Mutating a minibinder against a nuclease

The starting design was a 68-residue minibinder with four helices, set against a mostly helical surface of a nuclease. The structures and binding outcomes described here were all computed, and none was measured.

The target, possibly a single domain of the nuclease: MDRKRELKQLYKEMKFDTGVFIIKNDITKKIYLGKSNDIKSKFNSLKFQLGAGSCMIKELNNEWKKYGEKAFTFEVLELIKHDDNKTEKDYLEELDILEMVWLEKLKEDNTYEIYSI

The starting binder: SREEIRELAYGIVDRLNDEALAELREELRRRGLRVAPDAPFPELAEIVARRPEEEAVEILEEFLPKAQ

Structure prediction before any mutation:
């Protein structure tokens, strides 16, 4: 088996981190809650967009420009366990529920203002 | 095909953390390519995607575990 075919097979077998995450600005005390079926890719995409000023989340763009990247922490809150028996629809439903649960949990801490992205 | 290599390059590089991206920049420089100190991951993915197939596969094999 040639190296390219092996690489393609290994890539297809990768399991992406699926779950909920936050972007936290400790200066403004704001938390942006999100979910993704590929958190690593989502973090990189968001950081690139914010650095270029092209993120569709206007408030986050403005804060990134004003306070700089070092004011922000990207954090994974919880991952959904991979299960070969689940469909894409099942994962989306689990992500929606998990995000709602975490939104409620985060609101219990009055330190931060919480946004959904 | 070039499309297959491009797809793999973007898929793998797109998931590298900051440490792995720094390592990729150094690996590309070691291979004689000009890479800015802060070249962002889309630029790095494109650089890898444009390498000869054998070289691109070699680079991507090295970095696939770091994309996990």
């Amino acid at each position: 088996m040639d190296r390219k075919r092996e690489l393609k097979q290994l890539y297809k077998e990768m399991k992406f981190d699926t779950g909920v995450f936050i972007i936290k600005n400790d200066i403004t005390k704001k938390i942006y809650l999100g979910k993704s079926n590929d958190i690593k890719s989502k973090f990189n995409s968001l950081k690139f967009q914010l650095g270029a000023g092209s993120c569709m989340i206007k408030e986050l763009n403005n804060e990134w420009k004003k306070y700089g990247e070092k004011a922000f922490t990207f954090e994974v809150l919880e991952l959904i366990k991979h299960d070969d028996n689940k469909t894409e629809k099942d994962y989306l439903e689990e992500l929606d529920i998990l995000e709602m649960v975490w939104l409620e949990k985060l609101k219990e801490d009055n330190t931060y203002e919480i946004y959904s992205i | 095909s070039r499309e297959e290599i491009r797809e793999l390059a973007y898929g793998i590089v797109d998931r590298l953390n900051d440490e792995a991206l720094a390592e990729l920049r150094e690996e590309l420089r070691r291979r004689g390519l000009r890479v800015a100190p802060d070249a962002p991951f889309p630029e790095l993915a494109e650089i890898v995607a444009r390498r000869p197939e054998e070289e691109a596969v070699e680079i991507l094999e090295e970095f696939l575990p770091k994309a996990q």

The binder's first and fourth helices lay against the helix at the start of the target. There, binder residues Leu8, Ile12, Leu60 and Leu64 covered a hydrophobic strip formed by the target's Leu7, Leu10, Tyr11 and Met14, while binder glutamates paired with target Arg3, Lys4 and Lys8. Further along, binder Asp14, Arg15, Leu16 and Asp18 met a polar stretch running from target Asp38 to Lys47, and binder Pro40, Phe41 and Pro42 gathered around target Phe48. Each variant was built on the running best, initially this design.

The first variant put alanine in place of Gly11, aspartate in place of Asn17 and serine in place of Pro40. Put simply, the binder was predicted to stick less tightly, and the mutations were dropped. In the first helix, Ala11 rested against target Tyr11, which glycine had only grazed. In the loops, Asp17 made no lasting contact and Ser40 still met target Phe48, though a small polar side chain may suit that ring less well than proline. Binder Glu53 also stopped packing against target Lys4.

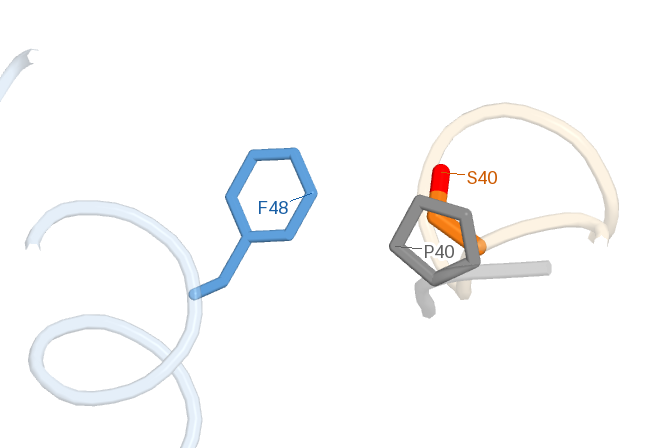
Serine in place of binder Pro40 beside target Phe48, with the old side chain in gray, the new one in orange and the target in blue. Here and below, any dashes link polar atoms that lie close in one sampled model; the text goes by what most predictions agree on, which may be fewer bonds.

Next came histidine in place of Val13 and tryptophan in place of Gln68. The prediction marked this pair as strongly affinity-reducing. Val13 had only brushed target Asn44, while Gln68, at the binder's tip, had leaned on target Met14 and made a backbone hydrogen bond to target Lys40. The bulkier rings may have been hard to accommodate, but the variant had no reliable bound structure to confirm it.

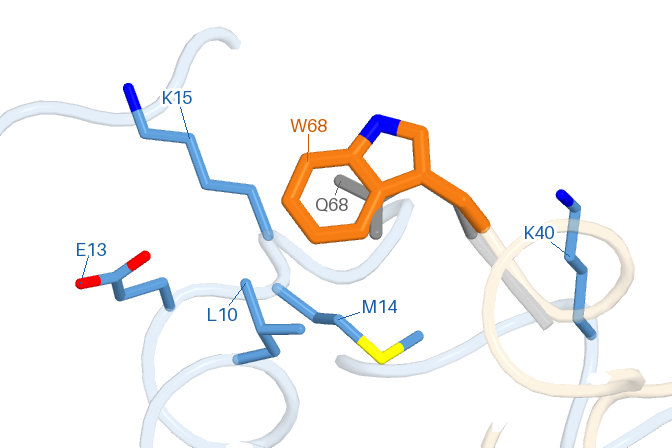
Tryptophan in place of binder Gln68, with target residues including Leu10, Met14 and Lys40.

For phenylalanine in place of Leu8 and proline in place of Asp14, the computed binding outcome against the running best was a loss. Phe8 touched the same target residues as leucine had: Leu7, Lys8 and Tyr11. Pro14 kept the backbone hydrogen bond to target Asn44 but gave up aspartate's hydrogen bond and packing with target Ser41. Proline may also have strained the first helix. Elsewhere, binder Glu58 gained a salt bridge to target Arg3, while binder Leu64 lost target Leu7.

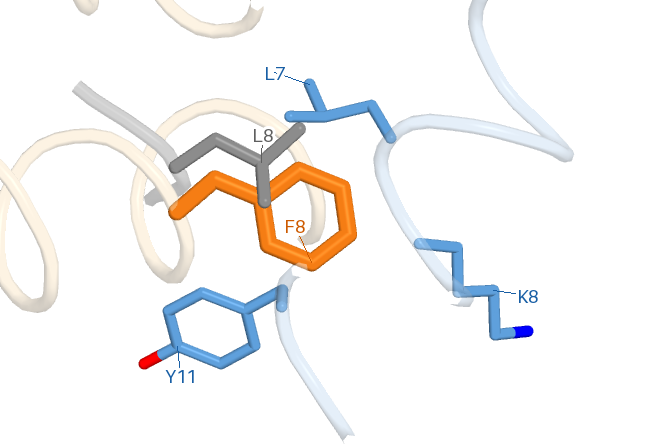
Phenylalanine in place of binder Leu8, with target Leu7, Lys8 and Tyr11.

With isoleucine in place of Val13 and alanine in place of both Phe41 and Leu64, predicted binding was far worse than that of the running best. Phe41, in the third helix, had covered target Asn44, Ser45 and Phe48, whereas Ala41, like Ile13, held no steady contact. Leu64 had spanned the hydrophobic strip, but Ala64 reached only target Leu10. The binder shifted, plausibly because so much nonpolar bulk had gone.

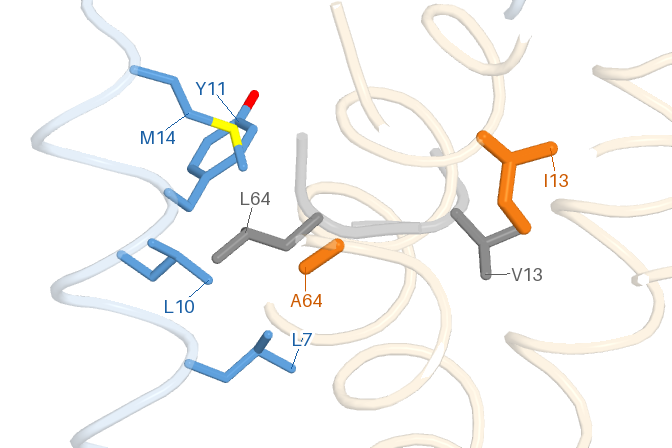
Alanine in place of binder Leu64 and isoleucine in place of Val13, with target Leu7, Leu10, Tyr11 and Met14.

Alanine in place of Leu8, asparagine in place of Gly11 and valine in place of Glu53 were expected to make the binder stick far less tightly. No dependable placement on the target emerged. Judging from the old contacts, the variant shortened a leucine that had lain against target Leu7, Lys8 and Tyr11, added a polar group beside that tyrosine, and removed a charge that had paired with target Lys4.

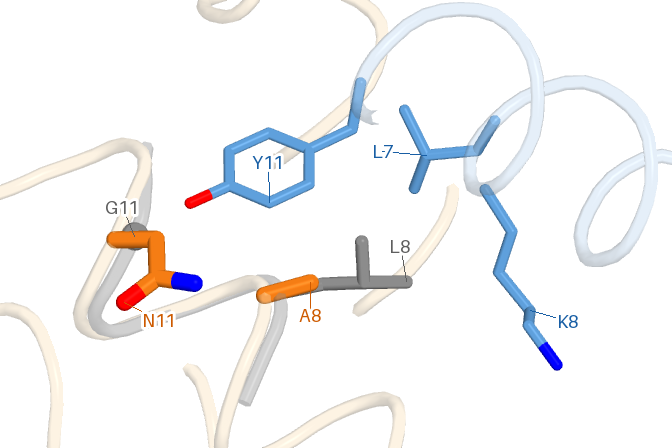
Asparagine in place of binder Gly11 and alanine in place of Leu8, overlaid on the earlier design's pose, with target Leu7, Lys8 and Tyr11.

Isoleucine in place of Val13, serine in place of Asp14 and alanine in place of Phe41 were computed to be sharply affinity-reducing. The bound arrangement was uncertain. Asp14 had hydrogen-bonded to target Ser41, and Phe41 had covered the same target helix further along, so shortening both probably weakened the hold on that region.

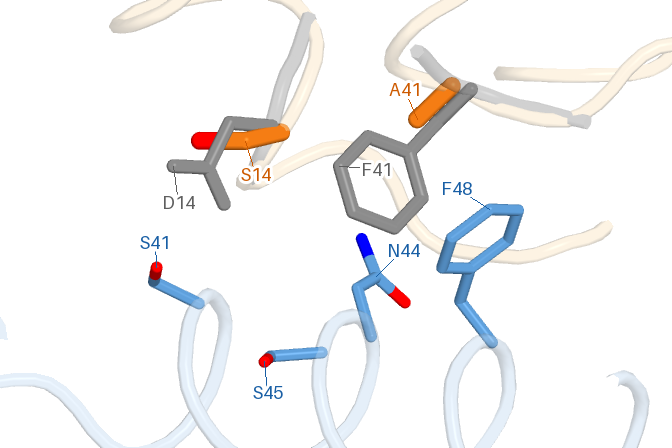
Serine in place of binder Asp14 and alanine in place of Phe41, overlaid on the earlier design's pose, with target Ser41, Asn44, Ser45 and Phe48.

For serine in place of Asp18 and glycine in place of Ala67, the predicted outcome was a large loss of binding, with no trustworthy structure of the complex. Asp18, in the second helix, had formed a salt bridge with target Lys47, which neutral serine cannot make. Ala67 had only skimmed target Met14 and Lys40, but glycine may have loosened the end of the fourth helix.

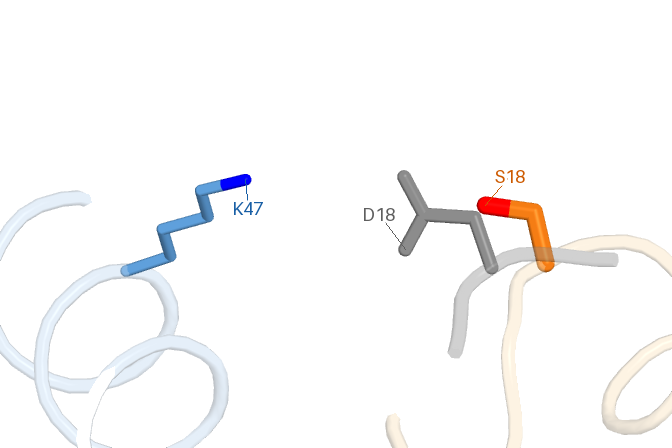
Serine in place of binder Asp18, with target Lys47.

With lysine in place of Arg15 and proline in place of Leu16, modelled binding fell far below that of the running best. Arg15 had paired with target Asp38 and lain against target Met14, Phe16 and Lys40, while the backbone of Leu16 had hydrogen-bonded to target Asn44. Lysine lacks arginine's broad, flat end, and proline restricts the backbone and has no amide hydrogen. Either could have mattered, but the variant could not be placed with confidence.

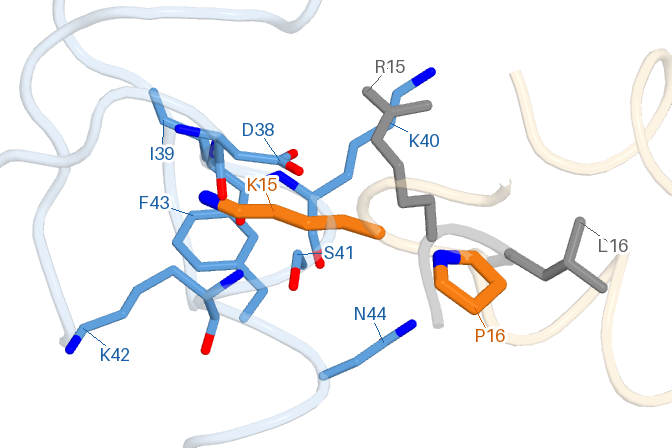
Lysine in place of binder Arg15 and proline in place of Leu16, overlaid on the earlier design's pose, with target Asp38 through Asn44.

Glutamine in place of Glu53 and tryptophan in place of Glu61, both in the fourth helix, were predicted to make the binder hold on much less tightly. Gln53 still touched target Lys4, and Trp61 spread over target Arg3, Glu6, Leu7 and Leu10, hydrogen-bonding to the arginine's backbone. However, the salt bridges these positions had made to Lys4 and Arg3 were gone, as were the backbone bonds from binder Asp14 and Leu16 to target Asn44. New contacts, here and around target Ser41, apparently could not compensate.

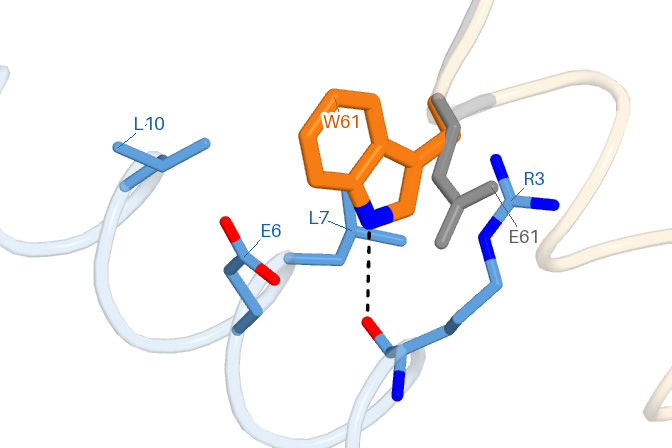
Tryptophan in place of binder Glu61, with the old binder overlaid on the new pose beside target Arg3, Glu6, Leu7 and Leu10.

Isoleucine in place of Val13, aspartate in place of Asn17 and phenylalanine in place of Leu64 were computed to be affinity-enhancing, and this variant became the running best. Phe64 covered target Leu7, Leu10, Tyr11 and Met14, as leucine had, and binder Ile12 and Glu61 gained contact with target Leu7. Ile13 only grazed target Asn44, and Asp17 had no steady partner. A larger ring filling the hydrophobic strip is a plausible explanation, although that mutation was never tested alone.

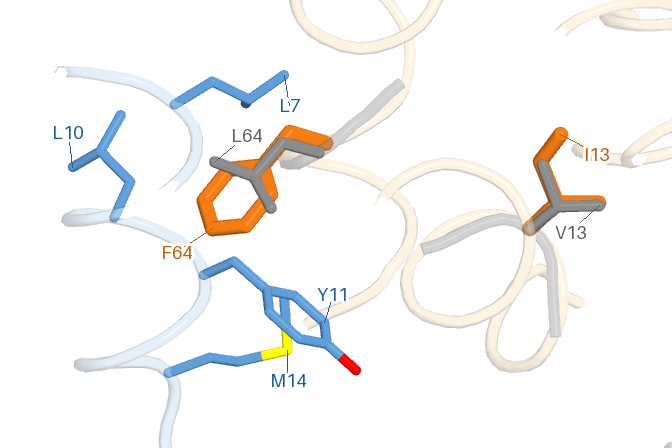
Phenylalanine in place of binder Leu64 and isoleucine in place of Val13, with target Leu7, Leu10, Tyr11 and Met14.

For lysine in place of Asp14 and histidine in place of Arg15, the predicted outcome against the new running best was a gain in binding, and both were carried forward. Lys14 lost the hydrogen bond to target Ser41 but still lay against it and kept the backbone bond to target Asn44. His15 exchanged the salt bridge with target Asp38 for a hydrogen bond, stayed against target Met14 and Phe16, and touched Ser41 instead of Lys40. A compact, mostly neutral ring may suit this mix of nonpolar and charged neighbours, though the two mutations' contributions could not be separated.

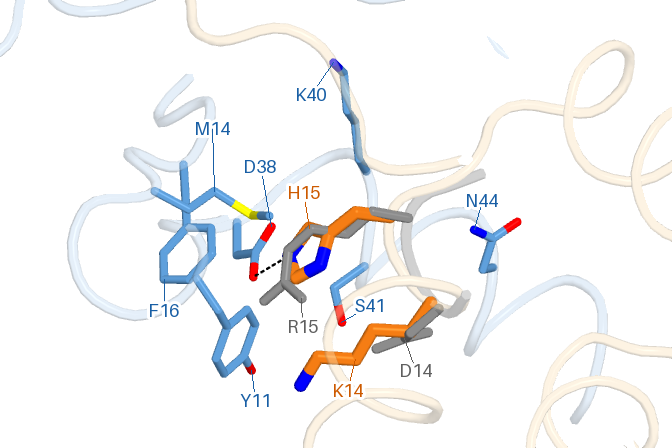
Histidine in place of binder Arg15 and lysine in place of Asp14, with target residues including Met14, Phe16, Asp38, Ser41 and Asn44.

Glutamate in place of Lys14 and proline in place of Leu21 were expected to loosen the binder's grip greatly. Glu14 restored a hydrogen bond to target Ser41 but brought its negative charge close to target Asp38. Pro21 lost leucine's faint contact with target Asn44 and may have distorted the second helix. That would fit the loss of binder Asp18's salt bridge to target Lys47 and binder Leu16's backbone bond to target Asn44.

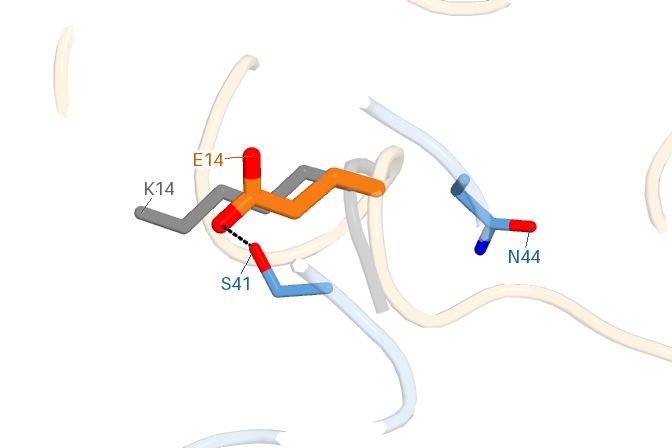
Glutamate in place of binder Lys14, with target Ser41 and Asn44.

With arginine in place of Glu7, glycine in place of Lys14 and glutamate in place of Val57, computed binding was much worse than that of the running best. No convincing bound structure was found. Glu7 had had no steady partner, but Lys14 had rested on target Ser41, and Val57 on target Arg3 and Lys4. Glutamate might seem a natural match for those basic residues, yet lost packing or a more flexible first helix may have outweighed any attraction.

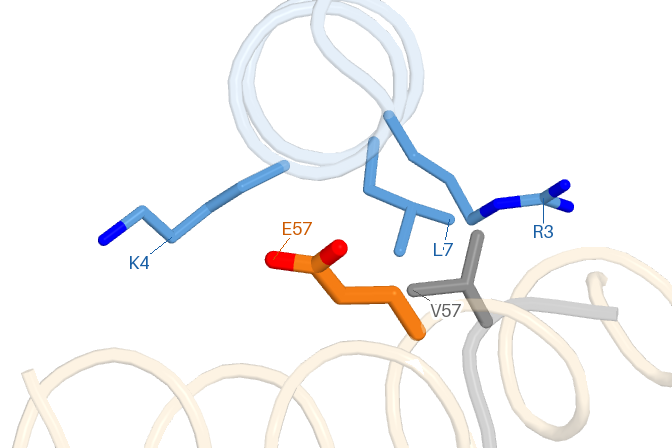
Glutamate in place of binder Val57, with target Arg3, Lys4 and Leu7.

Phenylalanine in place of Leu16 and tyrosine in place of Phe41 were predicted to be affinity-enhancing, and both joined the running best. Binder Phe16 kept the backbone bond to target Asn44. Tyr41 lay against that same asparagine, by then Phe41's only steady partner. These unchanged contacts do not explain the gain. The effect may have been indirect, since binder Ile12 regained target Tyr11 and binder His15 reached target Lys40, although some packing elsewhere was lost.

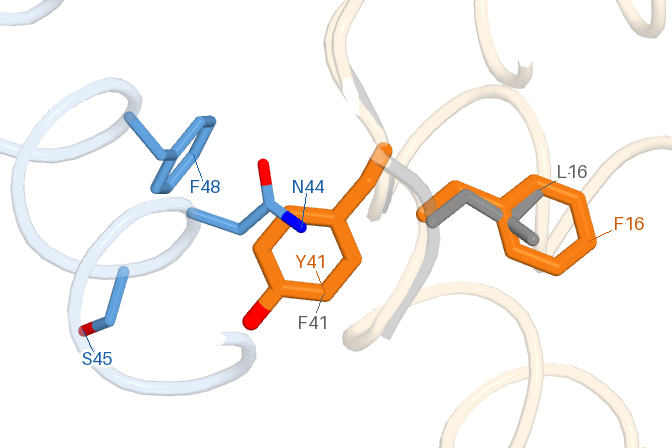
Tyrosine in place of binder Phe41 and phenylalanine in place of Leu16, with target Asn44, Ser45 and Phe48.

For alanine in place of Ser1 and methionine in place of the binder's Phe16, the modelled binding outcome was a loss. Position 1 still only skimmed target Lys4, and Met16 kept the backbone bond to target Asn44. Elsewhere, binder Ile12 lost target Tyr11, and binder His15 and Gln68 lost their contacts with target Lys40. The phenylalanine ring may have helped hold nearby binder residues in position.

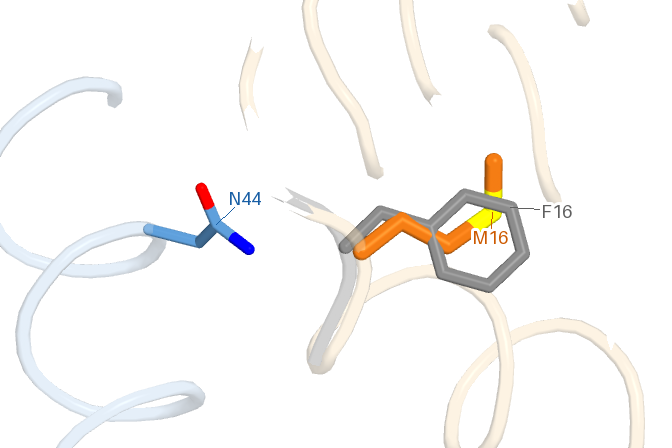
Methionine in place of binder Phe16, with target Asn44.

With glutamate in place of Ser1 and methionine in place of Gly11, predicted binding was far weaker than that of the running best. Glu1 stayed at the fringe of target Lys4. Met11 settled against target Tyr11, but binder Leu8 and Ile12 both lost that ring, and binder His15 lost target Met14. The long side chain seems to have made its own contact by crowding out its neighbours.

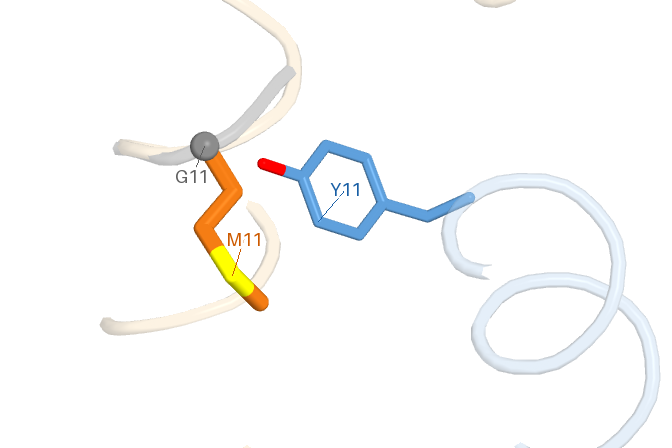
Methionine in place of binder Gly11, with target Tyr11.

The best design overall carried Ile13, Lys14, His15, Phe16, Asp17, Tyr41 and Phe64. It was predicted to bind far better than the starting design, and its interface was modelled with confidence.

Its sequence: SREEIRELAYGIIKHFDDEALAELREELRRRGLRVAPDAPYPELAEIVARRPEEEAVEILEEFFPKAQ

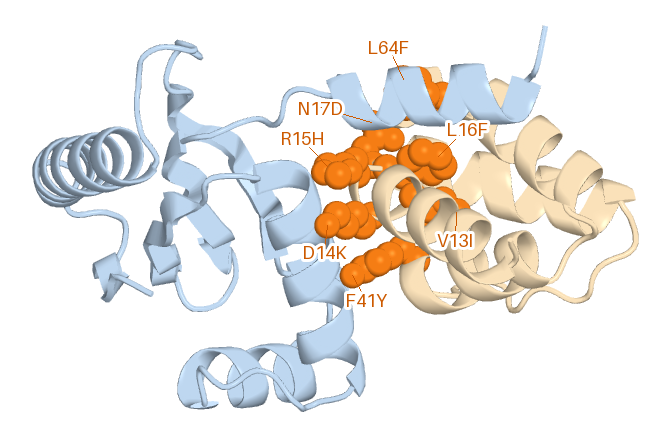
The whole final complex, with the target in pale blue, the binder in pale orange and the side chains that differ from the start as orange spheres.

Against this target, the predictions favored broad nonpolar cover for its Leu7, Leu10, Tyr11 and Met14, supplied by binder Leu8, Ile12, Leu60 and Phe64. They also favored acidic side chains at binder positions 4, 53 and 61, facing target Arg3, Lys4 and Lys8, and at position 18, facing target Lys47. Around target Asp38, Ser41 and Asn44, the preferred combination was binder Lys14 and His15 with aromatic residues at 16 and 41, while binder Pro40 and Pro42 covered target Phe48.

Because the mutations came in groups, the warnings are inferences. The predictions went against variants that cut binder positions 8, 41 or 64 down to alanine, neutralized the salt-bridging acids, or put proline at 14, 16 or 21. They also went against every variant that replaced binder Gly11, suggesting that the space beside target Tyr11 is best left open.